# A nanobody against the nucleoid occlusion factor SlmA

Target, SlmA from Glaesserella parasuis serovar 5: MTEPVIKMPKKSVKERQQQVLEVLIGLLNSEEGMQRVTTERLSKAVGVSEGALYRYFPSKTKMFEALIERIEMTLTSYINASKRQENTELAVKAILQTILEFAQKNPGVTRILTGHALMFEDELLKARVAKFFEGLELQFMNLLQMRKLREGRAFADERALAGYLVNFCEGQFLRLVRSNFGFNQHQHFEKQWQLIKPLFY

Starting nanobody, numbered sequentially along the chain: QVQLVESGGGLVQAGGSLRLSCAASGSTLMILDAGWYRQAPGKQRELVATIPVGGSTKYADSVKGRFTISRDNAKNTVYLQMNSLKPEDTAVYYCRHYLVDLFGPEDYWGQGTQVTVSS

Predicted starting complex, target first:
Amino acid sequence: MTEPVIKMPKKSVKERQQQVLEVLIGLLNSEEGMQRVTTERLSKAVGVSEGALYRYFPSKTKMFEALIERIEMTLTSYINASKRQENTELAVKAILQTILEFAQKNPGVTRILTGHALMFEDELLKARVAKFFEGLELQFMNLLQMRKLREGRAFADERALAGYLVNFCEGQFLRLVRSNFGFNQHQHFEKQWQLIKPLFY
Amino acid sequence: QVQLVESGGGLVQAGGSLRLSCAASGSTLMILDAGWYRQAPGKQRELVATIPVGGSTKYADSVKGRFTISRDNAKNTVYLQMNSLKPEDTAVYYCRHYLVDLFGPEDYWGQGTQVTVSS
């Protein structure tokens, strides 16, 4: 019975994992970002063998899962920063603007979140994206619930409003991907916000 | 790699105005917080103005009412409008961007731009 050789994790292993994810998202950001990303294409872009790639991640599915986790962390950072606004209406406006701007500037992210970058990947990644949006909805709901404490009045249905806000974001993401990022959400957001704003009265 | 490109410095007479700009390059970048700092000869670098993602600005007491910080998130650019300039405002002005991308927050500084206010 032979024991596997266990290589102790070092900073260089984590740095290599980050490098792989940076290259992967870069491929997904490109104009060919809707094309299948093979392990051969990824390893060539990173500058390592395919075998070396699997030392850092046991599968492409794990690489995509790590990217989705990074997207969650990034959006959570934006949401937390936007909570510094004076009231709930302004906080939600800032969050929506920030999420949509992030999606427009990051085609690979948006392609993952709409499923377009996952067409050739394990079906479990679709469930992972669904969990991502469930988490985003909970974050919106928690922010909306804070209005009772902050402003002395609650919304009629925080969960329903949170779901509406998520649906608004997802619709905009689809629009960005379908237009190959030719749609400019900056030109439209303020008018769309004026339609949403009355939900906060 | 992220680069901060500062512009708008120069020589101006007291009472005049200058507008500094600081653009960050990169398609994945989102500015959370930004600010302007300055360093006069022989002095420590000091905060001039900050602007967080939420738009709530802060200013050093010495510049309140004269300087205005603003941002254009679509262009990843931060501005400092400097009015009613005084010789005491003479310094190298540095922009600072606190950027967040998928791989964590990064604190970036520009190279600095000279502002000289003559009497």
């Amino acid at each position: 019975m032979t024991e596997p050789v266990i290589k102790m994790p070092k900073k260089s292993v984590k740095e290599r994992q980050q490098q792989v994810l940076e290259v992967l998202i870069g491929l997904l950001n490109s104009e060919e970002g809707m094309q299948r990303v093979t392990t051969e294409r990824l390893s060539k872009a990173v500058g390592v063998s395919e075998g070396a790639l699997y030392r850092y991640f046991p599968s492409k599915t794990k690489m995509f899962e790590a990217l989705i986790e990074r997207i969650e962390m990034t959006l959570t950072s934006y949401i937390n920063a936007s909570k510094r606004q004076e009231n709930t209406e302004l906080a939600v406006k800032a969050i929506l603007q920030t999420i949509l701007e992030f999606a427009q500037k990051n085609p690979g992210v948006t392609r993952i979140l709409t499923g377009h970058a996952l067409m050739f990947e394990d079906e479990l990644l679709k469930a992972r994206v669904a969990k991502f949006f469930e988490g985003l909805e909970l974050q919106f709901m928690n922010l909306l619930q804070m209005r009772k404490l902050r402003e002395g009045r609650a919304f009629a249905d925080e969960r329903a409003l949170a779901g509406y806000l998520v649906n608004f974001c997802e619709g905009q993401f689809l629009r960005l991907v379908r237009s190959n990022f030719g749609f400019n959400q900056h030109q439209h957001f303020e008018k769309q916000w004026q339609l949403i704003k009355p939900l906060f009265y | 790699q992220v680069q901060l490109v500062e512009s708008g410095g120069g020589l101006v007479q007291a009472g005049g105005s200058l507008r500094l700009s600081c653009a960050a390059s990169g398609s994945t970048l989102m500015i959370l917080d930004a600010g302007w700092y300055r360093q006069a000869p022989g002095k420590q670098r000091e905060l001039v103005a900050t602007i967080p993602v939420g738009g709530s600005t802060k200013y050093a007491d010495s510049v309140k009412g004269r300087f205005t910080i603003s941002r254009d998130n679509a262009k990843n650019t931060v501005y400092l409008q400097m009015n009613s300039l005084k010789p005491e405002d003479t310094a190298v002005y540095y922009c600072r961007h606190y950027l967040v991308d998928l791989f964590g927050p990064e604190d970036y500084w520009g190279q600095g731009t000279q502002v000289t206010v003559s009497s």

All structures and binding outcomes here are computer predictions, not measurements.

## CDR1 and CDR2

Problem: The starting nanobody is the first baseline. Is mutating its P to V at position 52 predicted to disrupt binding?

Solution: No, predicted binding improves, and this variant becomes the baseline. In CDR2, P52 only grazes the target's loop residue R84, whereas V52 packs against it. Binder L32 also gains contact with target A81. Branched valine probably fits the nonpolar stem of the arginine better.

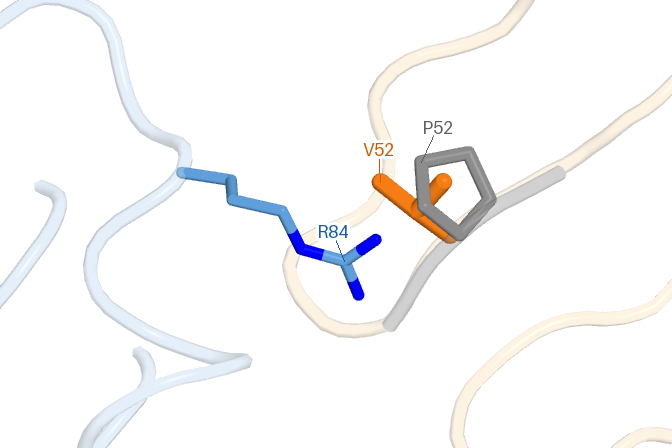
P to V at position 52 beside target R84, with the old side chain gray, the new one orange and target residues blue. Each close-up shows one of several predicted models, with close polar atoms joined by dashes; the text goes by what most predictions agree on, which may be fewer bonds.

Problem: How should a variant with V to A at position 53 rank against the baseline?

Solution: Below it in predicted binding. V53 in CDR2 packs against target A81 and makes a backbone hydrogen bond to Q85. A53 only brushes target Q85, Q97 and T98, suggesting that in this setting nothing replaces valine's contacts.

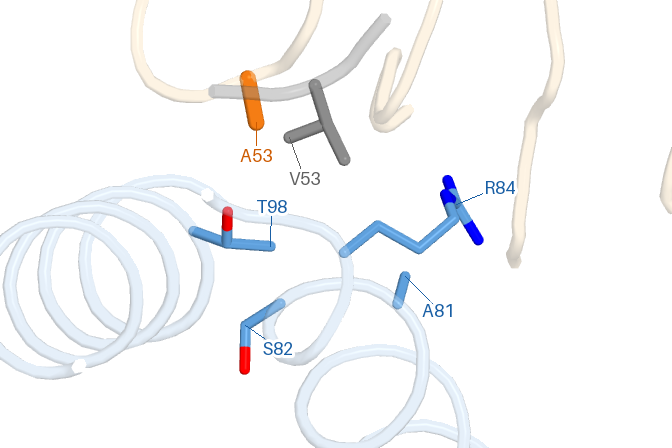
V to A at position 53, with target A81, S82, R84 and T98.

Problem: Evaluate A to D at position 34 with S to G at position 56: better binder, worse or equivalent?

Solution: A worse binder, by prediction. Position 34 in CDR1 has no stable target contact either way, and 56 in CDR2 stays marginal to target Q85. Yet binder V52 and V53 lose their packing, and L29 its backbone hydrogen bond to target K105. The effect appears indirect.

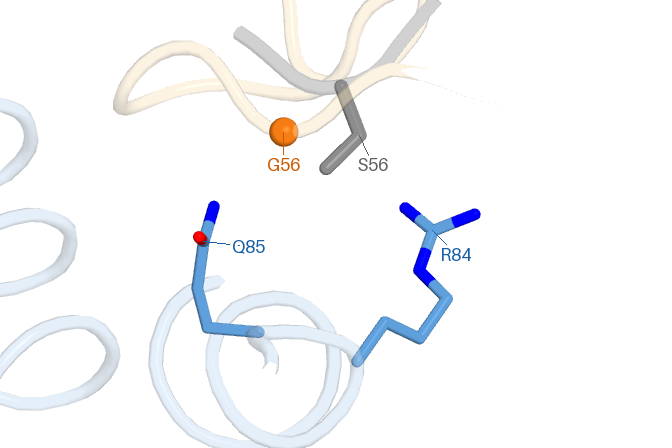
S to G at position 56, near target R84 and Q85.

Problem: I need a binder at least as good as the baseline. Does T to V at position 28, with L to F at 32 and G to S at 54, clear that bar?

Solution: No, it is predicted to fall far short. V28 lacks the backbone hydrogen bond from T28 to target N106. F32 adds target S82 and T98 to leucine's contacts with Y78 and A81, and S54 settles against A94, but binder V52 and V53 lose their hold. The added bulk may displace CDR2, though no mutation is isolated.

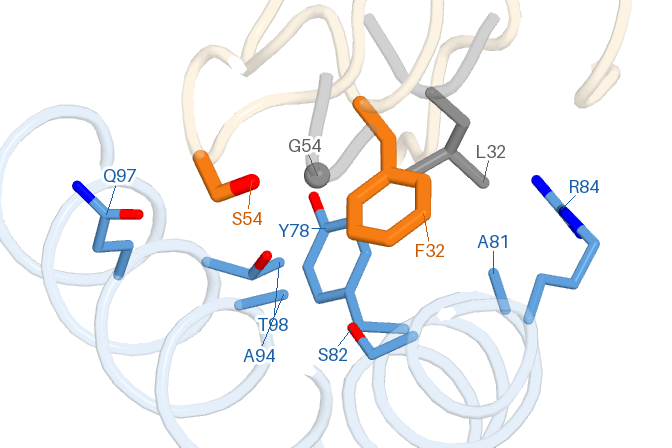
L to F at position 32 and G to S at 54, with target residues including Y78, A81, A94 and T98.

## CDR3 and the neighboring loops

Problem: Would L to W at position 102 be expected to disrupt binding?

Solution: Yes, predicted binding is severely disrupted. L102 in CDR3 sits against a hydrophobic patch of target I25, I71, F102 and V109. Tryptophan keeps these contacts and adds R70, but the backbone hydrogen bonds from binder V100 to target Y78 and binder D101 to target T74 disappear. The large ring probably pushes the loop out of position.

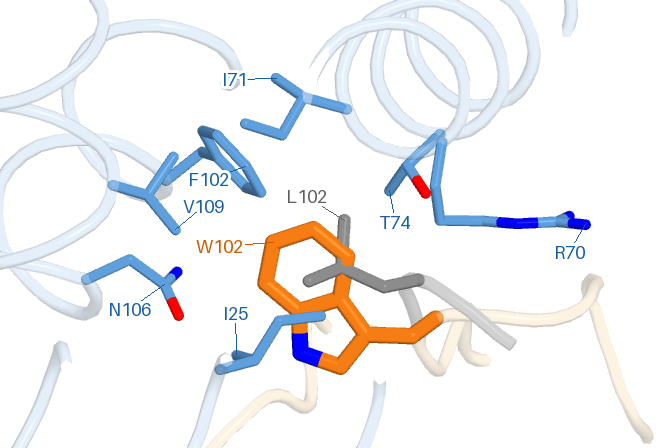
L to W at position 102, with target I25, R70, I71, F102 and V109.

Problem: Where should a variant with L to F at position 29, L to R at 32 and L to R at 102 rank against the baseline?

Solution: Far below it in predicted binding. In the baseline, L29 hydrogen-bonds through the backbone to target K105, L32 rests on Y78 and A81, and L102 occupies the hydrophobic patch. The variant cannot be placed reliably, so its contacts are unknown. Putting charges on two nonpolar surfaces is a plausible cause.

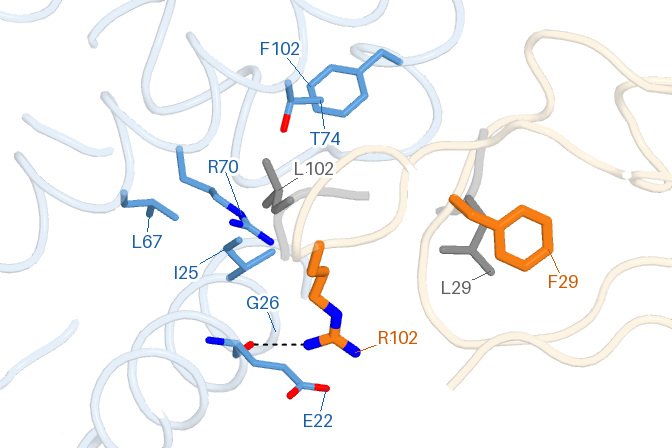
L to R at position 102 and L to F at 29, with target residues including E22, I25, R70 and F102.

Problem: Evaluate D to E at position 33, V to A at 53 and E to Y at 106 together: better, worse or equivalent?

Solution: A better predicted binder, and the new baseline. E33 in CDR1 gives up the salt bridge to target R84, A53 trades valine's contacts for a backbone hydrogen bond to S82, and position 106 in CDR3 stays off the target. Binder M30 gains a backbone hydrogen bond to target Y78 and L102 reaches T74, while V52 and V100 lose packing. A53 fares worse alone, so context matters, and the contacts do not single out a cause.

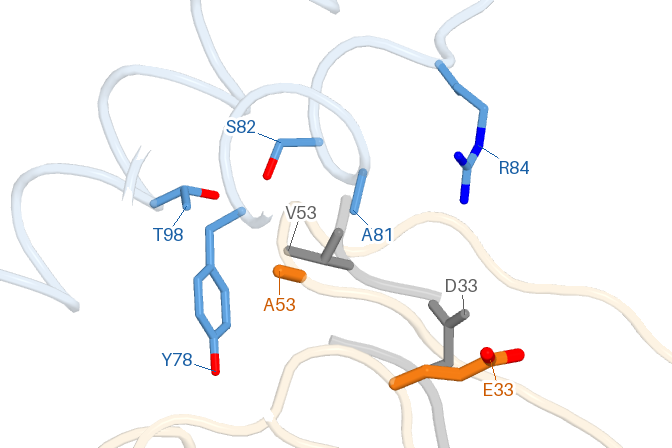
V to A at position 53 and D to E at 33, with target Y78, A81, S82, R84 and T98.

Problem: Does G to N at position 54 give a binder at least as good as the baseline?

Solution: No, the prediction falls far short. G54 now makes a backbone hydrogen bond to target T98. N54 only skims target A81, S82, R84 and Q85, and the bond from binder A53 to S82 also goes. This close approach seems to suit glycine, consistent with the poor showing of the S54 combination.

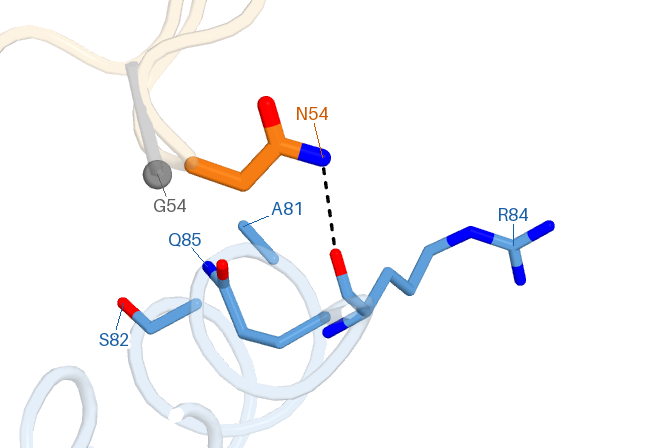
G to N at position 54, with the old binder laid onto the new pose, near target A81, S82, R84 and Q85.

## CDR3 against the target helices

Problem: Is F to H at position 103 predicted to disrupt binding?

Solution: Yes, severely. F103 lies across target Q18, L21, E22, I25 and R70. Histidine hydrogen-bonds to Q18 and E22 but leaves the other three. Even with a new salt bridge from binder E33 to target R84, polar contacts apparently cannot replace the broad coverage of a nonpolar ring.

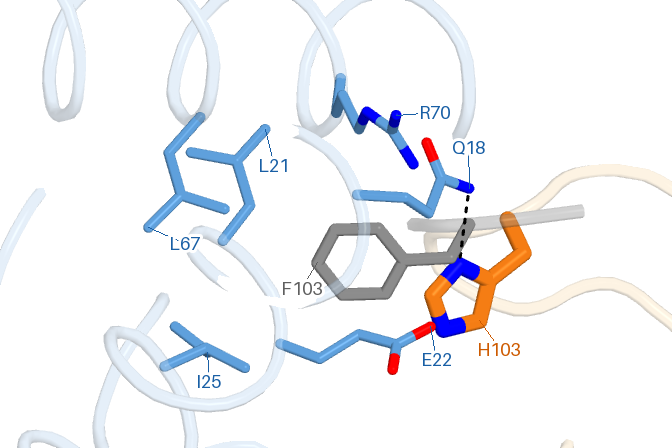
F to H at position 103, with target Q18, L21, E22, I25, L67 and R70.

Problem: How should L to Y at position 32, with D to G at 101 and L to T at 102, rank against the baseline?

Solution: Far below it in predicted binding, with no trustworthy placement on the target. The mutations replace residues that pack on target Y78 and A81 (L32), bond through the backbone to T74 (D101), and cover I25, R70, I71 and T74 (L102). Threonine may be too small and polar for that patch, but its share is unresolved.

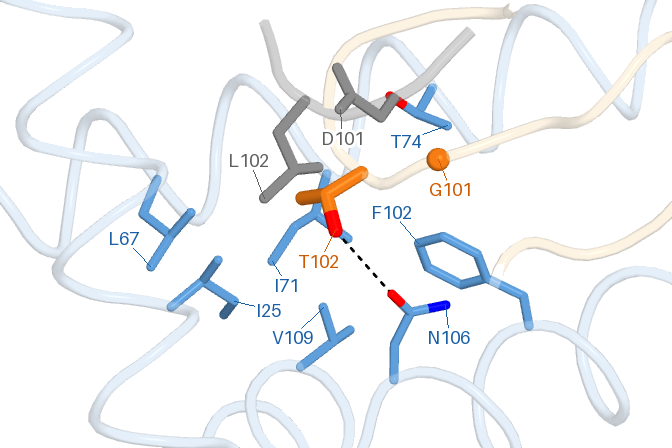
L to T at position 102 and D to G at 101, with target residues including I25, I71, T74 and F102.

Problem: Evaluate V to L at position 100 with G to D at 104: better, worse or equivalent?

Solution: A better predicted binder, which becomes the baseline. L100 keeps valine's backbone hydrogen bond to target Y78 and also packs against that residue. Glycine at 104 has no stable contact, whereas D104 hydrogen-bonds to target Q18, albeit near the like charge of E22. Binder L102 regains target V109, while A53 and D101 lose backbone bonds. Either the longer leucine or the new polar contact could be responsible.

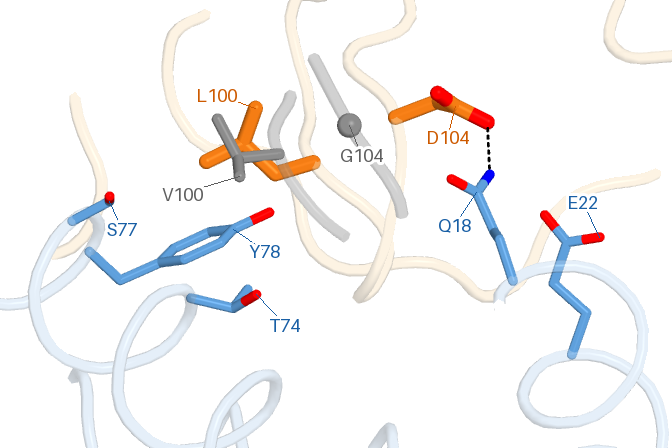
V to L at position 100 and G to D at 104, with target Q18, E22, T74, S77 and Y78.

## Positions near target T74, Y78 and Q85

Problem: I need to at least match the baseline. Does I to T at position 31, with S to G at 56 and D to G at 101, clear that bar?

Solution: Yes, it roughly matches in predicted binding, and the baseline stays. Position 31 in CDR1 remains marginal to target Y78, as does 56 to R84 and Q85. G101 makes a backbone hydrogen bond to target T74, which D101 only grazes. Gains at binder V52 and A53 may offset the lost salt bridge from framework R71 to target E101.

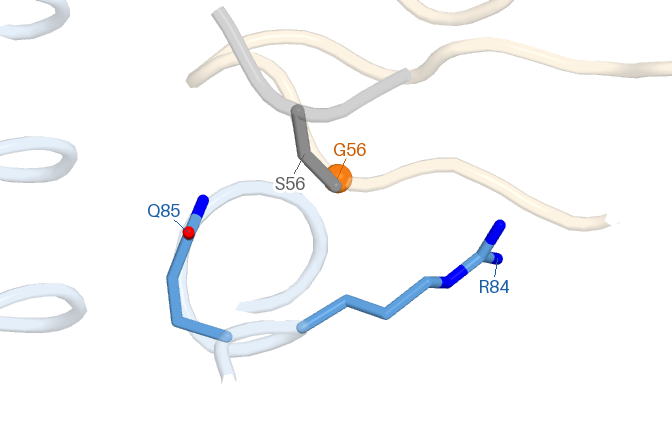
S to G at position 56, beside target R84 and Q85.

Problem: Would just I to T at position 31 and D to G at 101 be expected to disrupt binding?

Solution: Yes, predicted binding drops sharply. Both positions only skim the target, at Y78 and T74 respectively. Binder R71 again loses its salt bridge, now without the CDR2 gains. The sole sequence difference from the previous variant is at 56, so glycine there appears to compensate, perhaps by letting CDR2 adjust.

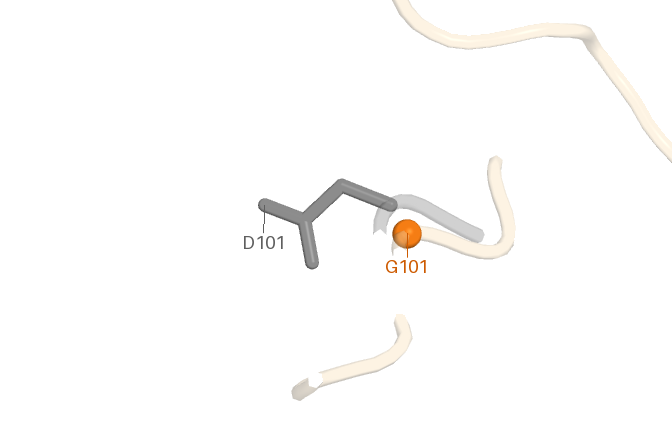
D to G at position 101, with no target residue close enough to be drawn.

Problem: Where should Y to D at position 98 with L to E at 99 rank against the baseline?

Solution: Far below it in predicted binding. In CDR3, position 98 has no stable target contact and 99 only brushes target Y78, before and after. Binder L100 even gains packing on T74, so the contacts do not explain the drop.

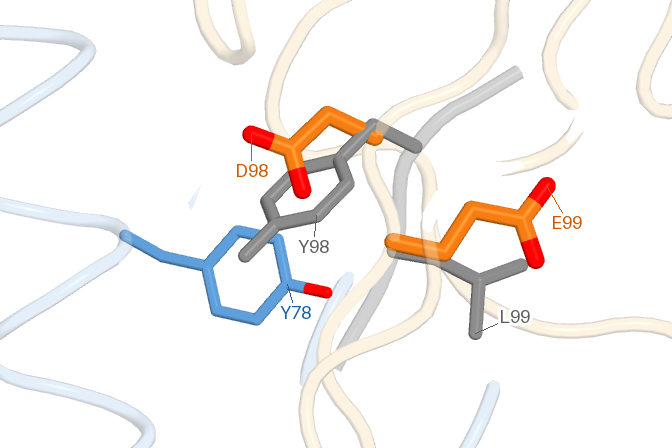
L to E at position 99 and Y to D at 98, near target Y78.

Problem: Evaluate S to G at position 56, L to E at 99 and D to G at 101 together: better, worse or equivalent?

Solution: About equivalent by prediction, so the baseline stays. All three positions remain at the fringe of the interface. Binder V52 gains packing on target A81 and R84, and A53 bonds to S82, while binder N73 loses its backbone bond to K105 and L102 leaves V109. These changes may cancel.

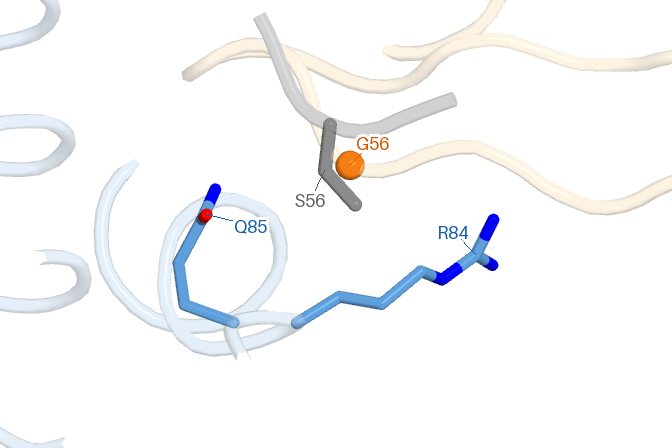
S to G at position 56, with target R84 and Q85.

Problem: Does L to E at position 99 alone give a binder at least as good as the baseline?

Solution: Yes, it is predicted to be about level, and the baseline is kept. Like leucine, glutamate hardly reaches target Y78, which probably explains the tolerance. This points to D98, alone or beside E99, as the trouble in the earlier pair, perhaps through altered loop shape.

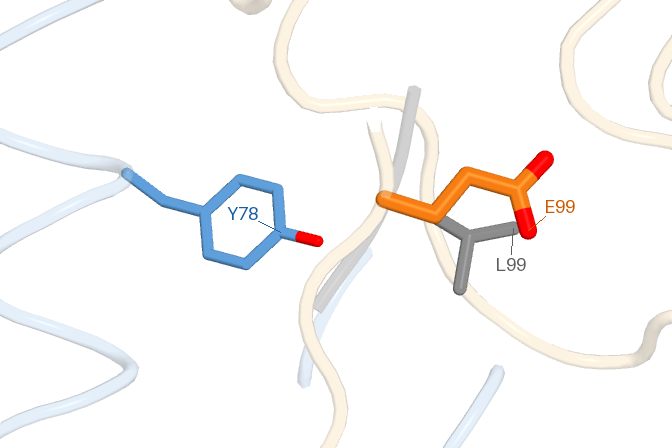
L to E at position 99, beside target Y78.

## The whole interface

The best design carries E33, V52, A53, L100, D104 and Y106. Its predicted binding is far better than the starting nanobody's, and its interface is modelled with confidence.

Final sequence: QVQLVESGGGLVQAGGSLRLSCAASGSTLMILEAGWYRQAPGKQRELVATIVAGGSTKYADSVKGRFTISRDNAKNTVYLQMNSLKPEDTAVYYCRHYLLDLFDPYDYWGQGTQVTVSS

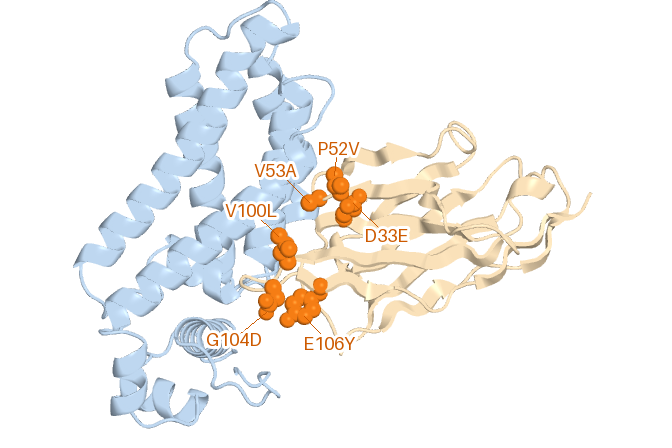
The final complex, with the target pale blue, the binder pale orange and side chains that differ from the start as orange spheres.

The predictions favor hydrophobic side chains of the right size against the target's helices. Binder position 102 suits leucine, on target I25, I71, T74 and V109, and 103 suits phenylalanine, over Q18, L21, E22 and R70. Binder M30, L32 and L100 gather around target Y78, with M30 extending to T98, E101 and F102.

Polar contacts complete the modelled site: binder G54 bonds through the backbone to target T98, D104 bonds to Q18, and framework R71, N73 and N76 engage target E101 and K105. Binder position 99 tolerates a charge.

The predictions disfavor tryptophan at binder position 102, histidine at 103 and asparagine at 54. Arginine or threonine at 102, larger residues at 32 and aspartate at 34 or 98 are also suspect, though seen only in combinations. Extra contacts at a mutated residue are worth little if the neighboring loops lose theirs.